Biochemist: Which surface of the target does this nanobody cover?

Structural biologist: A largely hydrophobic patch of helix, strand and loop on a Pseudoalteromonas thioester dehydrase, with a few charged side chains. The structures and binding effects all come from computation, and none is measured.

Biochemist: The target sequence is MKKLIKTQPDLLTYEKIDHSYTLSLLVPHDLDYFKGHFTDGPILAGVVQLDWAVAAICKYYNVQQPVKNVEVLKFQVVITPGIKIELLLQQKAENKYTFSYHSAKGQHASGRIIFDSLINE

The starting nanobody is QLQLVESGGGLVQPGGSLRLSCEASGSDVSGYLMAWYRQAPGKQRELVAWILPSGVTLYADSVKGRFTISRDNAKNTVYLQMNSLRPEDTAIYYCAALELGPSLDGAHWGKGTPVTVSS

In silico complex, binder last:
Amino acid sequence: MKKLIKTQPDLLTYEKIDHSYTLSLLVPHDLDYFKGHFTDGPILAGVVQLDWAVAAICKYYNVQQPVKNVEVLKFQVVITPGIKIELLLQQKAENKYTFSYHSAKGQHASGRIIFDSLINE
Amino acid sequence: QLQLVESGGGLVQPGGSLRLSCEASGSDVSGYLMAWYRQAPGKQRELVAWILPSGVTLYADSVKGRFTISRDNAKNTVYLQMNSLRPEDTAIYYCAALELGPSLDGAHWGKGTPVTVSS
Repeated sequence: MKKLIKTQPDLLTYEKIDHSYTLSLLVPHDLDYFKGHFTDGPILAGVVQLDWAVAAICKYYNVQQPVKNVEVLKFQVVITPGIKIELLLQQKAENKYTFSYHSAKGQHASGRIIFDSLINE
Repeated sequence: QLQLVESGGGLVQPGGSLRLSCEASGSDVSGYLMAWYRQAPGKQRELVAWILPSGVTLYADSVKGRFTISRDNAKNTVYLQMNSLRPEDTAIYYCAALELGPSLDGAHWGKGTPVTVSS
């Protein structure tokens, strides 16, 4: 019966400048990822931060290829319920993208996502 | 405490198929990065595949096109469908649940299920 229903941040606004996207996100207090763990001071798991970044890259850049690799993954400042964060997406090459999360508290996470190449044959 | 129990391993001929299951208990795994690793005799444990909570997957090059990882969060279970098996796939297969954090450590491991691919 346990089903993940509330799994996404709230998108407040976004902005595209050249080949970069900046997403302004609110981390809702009622995300299902906060239930059953960290009863005092819940934090957003790094795996969820990665999951959100990959999904955003796929959505905004229309990537349909599978993920090939994840590199330079760093988690620095914890993300807690209720904060407003900015997710910066950048395309570095045809199949390579970076993400980073920022707020008034500093940089929360960053990484590089590599997808299978479009030029396969 | 999260516990992972693998099943479905066994002896199979080259070209055959097996489906591994990993049942989790003690905690809900729907928010975890779930993975399959394998370790052949005399070799280091290596990643086979992983799956994010959203369902996005990653595969080792050696298994792409032959293996499929999936998850059923309602059953708290992760699967590995292994097709077109080769002798090189012989190993103990381990299920893992990974938490990512500032130190990038922390994994919960199953006991493993042996897979032998032989004539």

Numbering runs sequentially along each chain, with no antibody scheme. Is the mutant with S to M at position 54 and L to V at position 100 a weaker or stronger partner?

Structural biologist: Far weaker, the prediction says. Binder S54 in CDR2 hydrogen bonds to target D51, while L100 in CDR3 lies against target G46, V47 and F75 and bonds to the G46 backbone. The mutant has no reliable placement. Methionine lacks the hydroxyl and valine has less reach, so either could be responsible.

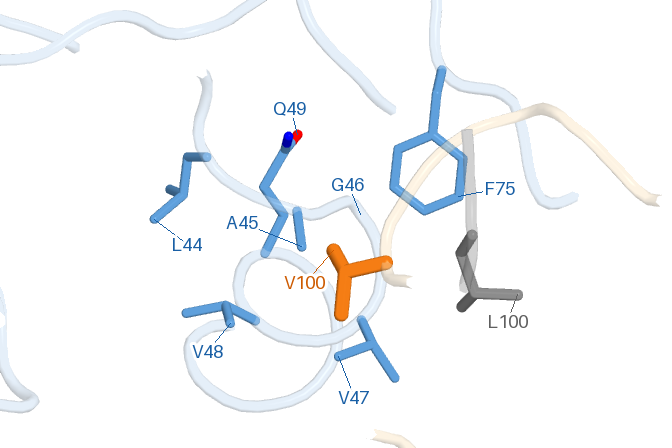
L to V at position 100, overlaid on the starting pose, with the old side chain gray, the new one orange and target residues including G46, V47 and F75 blue. Dashes in these pictures mark polar contacts in a single prediction; only those that persist from model to model count as bonds in the text.

Biochemist: How would W to I at position 50 change engagement with the target?

Structural biologist: It greatly weakens predicted engagement. W50 in CDR2 rests on V70 in a target strand. Isoleucine probably cannot replace that broad aromatic face, and no convincing pose emerges.

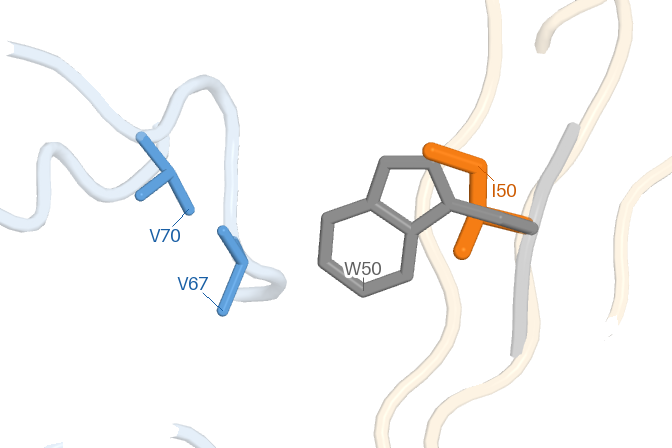
W to I at position 50, overlaid on the starting pose beside target V67 and V70.

Biochemist: Is binding preserved, improved or reduced following L to P at position 100 and P to T at position 102?

Structural biologist: Sharply reduced, as modelled. Both original CDR3 residues touch target F75, and the mutant's placement is uncertain. Proline at 100 removes a backbone NH and threonine at 102 may loosen the loop, but their effects cannot be separated here.

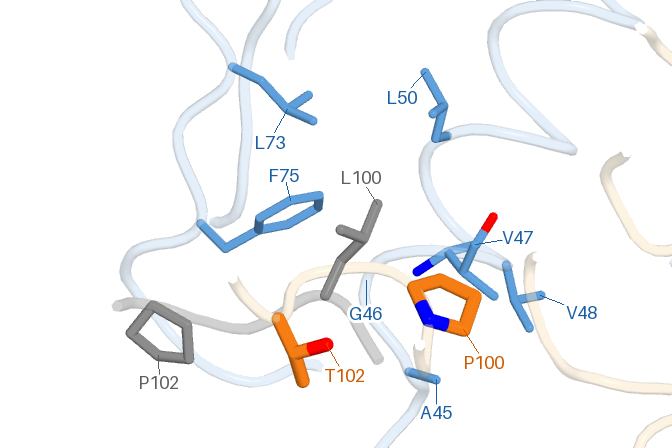
L to P at position 100 and P to T at position 102, overlaid on the starting pose near target G46, V47 and F75.

Biochemist: Does P to D at position 102 make a weaker or stronger partner?

Structural biologist: A much weaker one, by prediction. There is no dependable pose, but a carboxylate is plausibly a poor substitute for a nonpolar ring against target F75. The starting design remains the current lead.

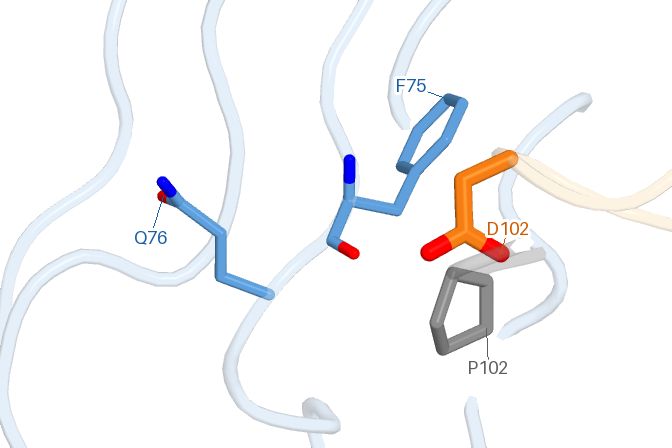
P to D at position 102, overlaid on the starting pose beside target F75 and Q76.

Biochemist: What does G to A at position 31 do to engagement?

Structural biologist: It strengthens modelled engagement. Glycine in CDR1 only grazes target L4, Y33 and V47, whereas alanine settles against Y33. Its methyl group probably fills a small gap. This mutant becomes the current lead.

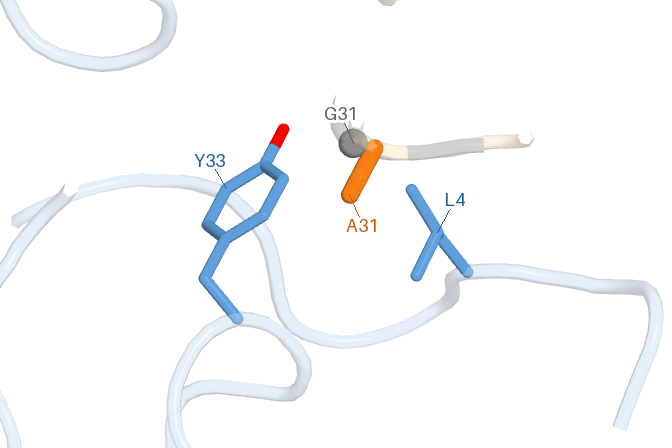
G to A at position 31, with target L4 and Y33.

Biochemist: Is binding preserved, improved or reduced with D to N at position 28 and P to G at position 53?

Structural biologist: Predicted binding is greatly reduced. In the current lead, D28 in CDR1 touches target K2, and P53 in CDR2 touches target V47. The mutant cannot be placed with confidence. Losing a negative charge beside lysine could matter, as could losing proline's rigidity.

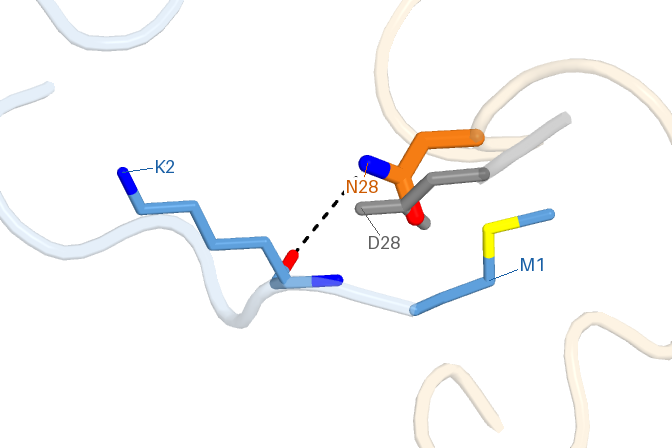
D to N at position 28, with target M1 and K2.

Biochemist: And D to T at position 28 alone, weaker or stronger?

Structural biologist: Far weaker in the computation. Threonine touches target M1, where aspartate lay against K2. Both replacements at 28 remove the charge, which suggests that attraction to the lysine is useful.

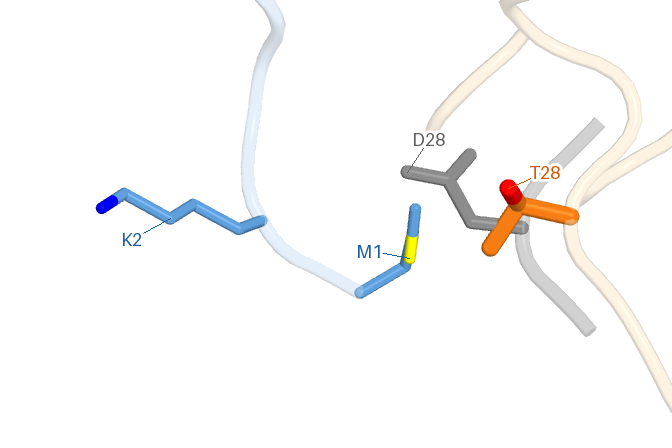
D to T at position 28, with target M1 and K2.

Biochemist: How would E to L at position 99 with L to I at position 104 change engagement?

Structural biologist: The pair is predicted to strengthen it. In CDR3, E99 only brushes target V47, and L104 has no lasting contact. Now L99 and I104 both meet target A45, and the L99 backbone hydrogen bonds to the backbone of target G46 and V47. Nonpolar packing seems to suit this stretch, though neither mutation earns the credit alone. Both carry forward.

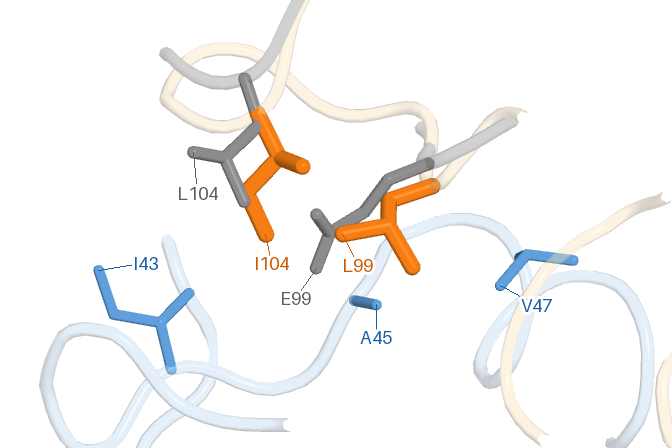
E to L at position 99 and L to I at position 104, with target I43, A45 and V47.

Biochemist: Is binding preserved, improved or reduced following A to T at position 31?

Structural biologist: Improved, according to the prediction. Threonine keeps alanine's contact with target Y33, adds L4 and H37, and hydrogen bonds to H37. Binder L99 also gains contact with that histidine. From glycine to alanine to threonine, the site appears to reward fuller packing, now with a polar partner too. T31 joins the current lead.

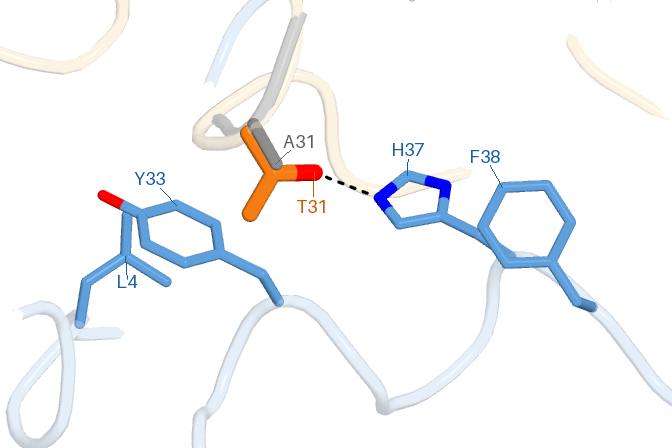
A to T at position 31, with target L4, Y33, H37 and F38.

Biochemist: Is the mutant with L to M at position 52 a weaker or stronger partner?

Structural biologist: Weaker, as computed. L52 in CDR2 sits against L50 and D51 on a target helix. Methionine keeps both and reaches target V54, but binder V56 loses its own contact there. The longer chain may simply displace a neighbour.

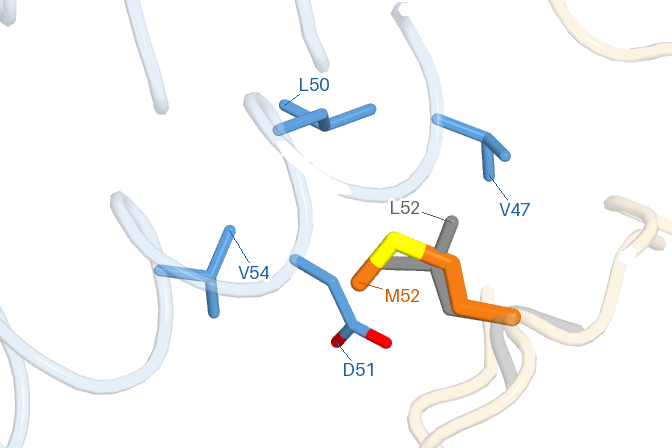
L to M at position 52, with target V47, L50, D51 and V54.

Biochemist: How does engagement respond to L to I at position 100 plus P to V at position 102?

Structural biologist: It is expected to weaken severely. L100 lies on target G46, V47 and F75, and P102 on F75 and Q76, but the mutant finds no trustworthy pose. Both replacements are hydrophobic yet branch close to the backbone, so shape may be the problem at either site.

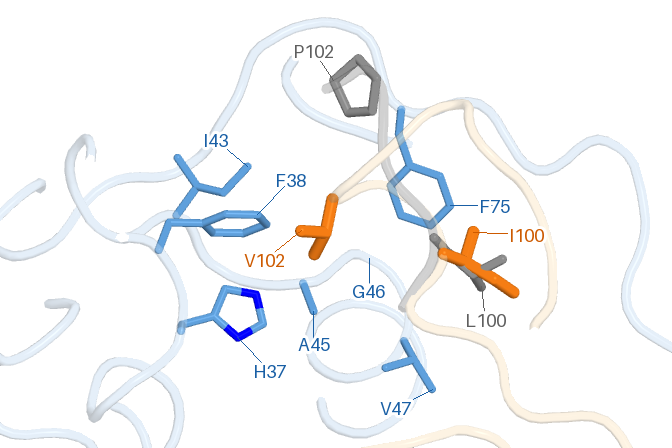
L to I at position 100 and P to V at position 102, with target residues including G46, V47 and F75.

Biochemist: With only P to T at position 102, is binding preserved, improved or reduced?

Structural biologist: Reduced, in the model. Proline's packing against target F75 and Q76 dwindles to a glancing touch on F75. Binder T31 also stops packing against target H37, and binder I104 against target I43, suggesting that proline helps position the wider interface.

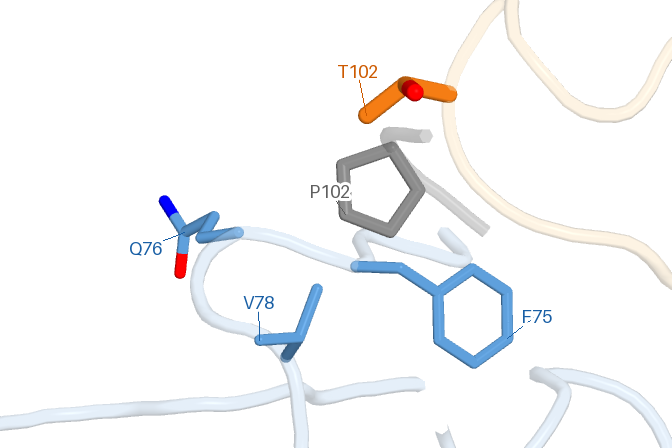
P to T at position 102, with target F75, Q76 and V78.

Biochemist: Does P to A at position 102 give a weaker or stronger partner?

Structural biologist: A far weaker one is predicted. Alanine retains target Q76 but loses F75. Binder T31 and Y32 both lose their packing on target H37, and the T31 hydrogen bond goes too. A methyl group probably supplies neither the ring's surface nor its restraint.

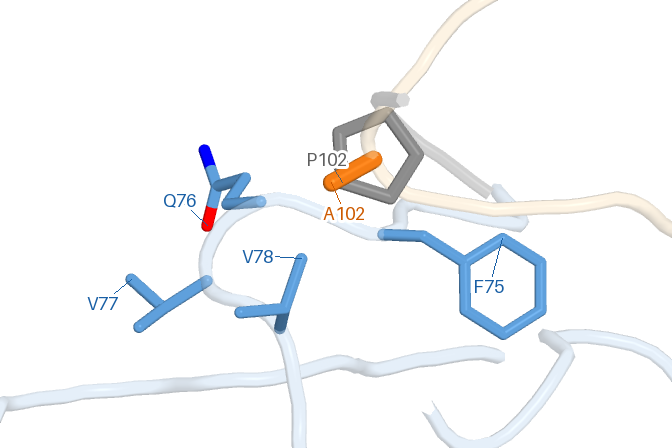
P to A at position 102, with target F75, Q76, V77 and V78.

Biochemist: How would L to I at position 99 alter engagement?

Structural biologist: It weakens computed engagement drastically. Leucine touches target H37 and A45 and makes backbone hydrogen bonds with G46 and V47, while isoleucine holds no stable contact. Binder T31 also loses target H37, and binder I104 loses target I43. Moving the branch nearer the backbone may prevent CDR3 from seating closely.

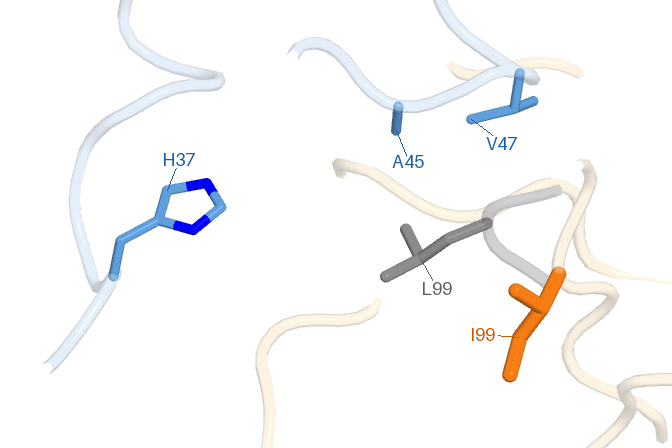
L to I at position 99, with target H37, A45 and V47.

Biochemist: Is binding preserved, improved or reduced after P to L at position 102?

Structural biologist: Reduced, by prediction. Leucine keeps target Q76 and gives up F75. Like threonine, it costs less than alanine, so some uncharged bulk may partly stand in for proline.

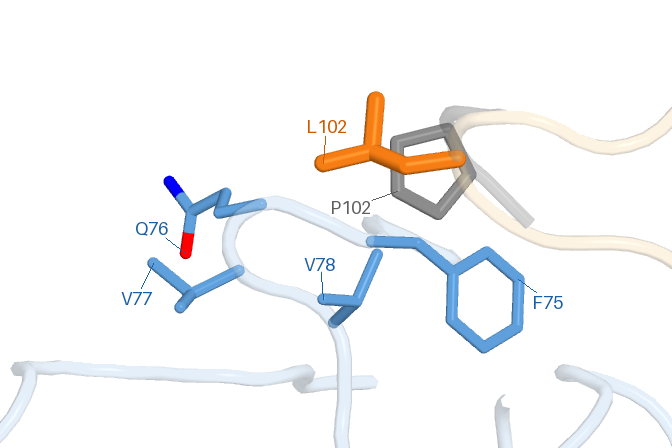
P to L at position 102, with target F75, Q76, V77 and V78.

Biochemist: Is the mutant with L to F at position 52 weaker or stronger?

Structural biologist: Much weaker, as modelled. Phenylalanine touches target L50 and D51 just as leucine does, while binder V56 loses target V54, as it does with methionine. A rigid ring may crowd the helix, but the contacts alone do not explain the size of the drop.

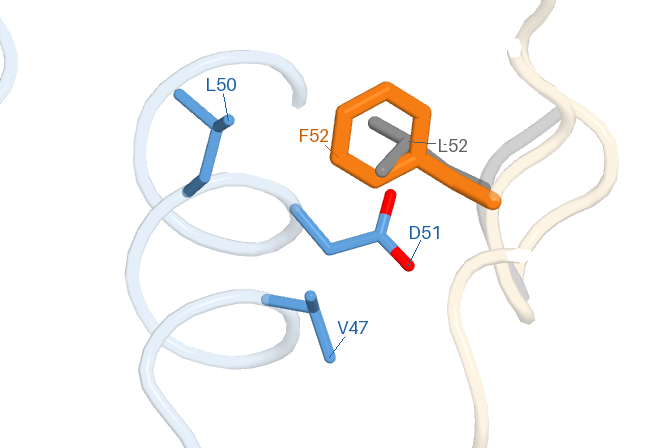
L to F at position 52, with target V47, L50 and D51.

Biochemist: Which design comes out best overall?

Structural biologist: The one carrying G to T at position 31, E to L at position 99 and L to I at position 104. Its predicted binding is far better than the start's, and its interface is modelled with confidence.

Its sequence is QLQLVESGGGLVQPGGSLRLSCEASGSDVSTYLMAWYRQAPGKQRELVAWILPSGVTLYADSVKGRFTISRDNAKNTVYLQMNSLRPEDTAIYYCAALLLGPSIDGAHWGKGTPVTVSS

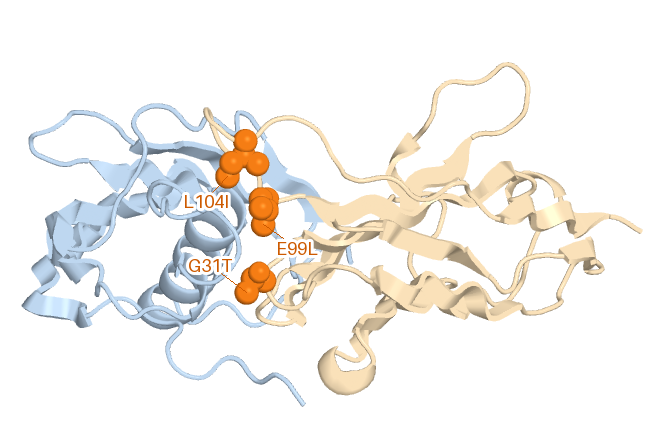
The whole final complex, with the target pale blue, the binder pale orange and side chains that differ from the start as orange spheres.

Biochemist: So what does this target want from a binder?

Structural biologist: The predictions favor a closely fitted, nonpolar CDR3. Leucines at 99 and 100 cover target A45 to V47 and bond to the backbone there, proline at 102 meets target F75 and Q76, and isoleucine at 104 lies against target F38, I43 and A45. Positions 100 and 104 change only alongside others, so their individual preferences are less certain.

In CDR1, they favor threonine at 31, which both packs and hydrogen bonds at target H37, and aspartate at 28. In CDR2, they favor tryptophan at 50 against target V70 and leucine at 52 on the helix, and probably serine at 54 to bond with target D51.

They argue against replacing P102, shrinking W50, neutralizing D28, putting a longer or bulkier side chain at 52, or branching next to the backbone at 99. Hydrophobicity alone appears insufficient on this surface, because each side chain also needs a shape that fits.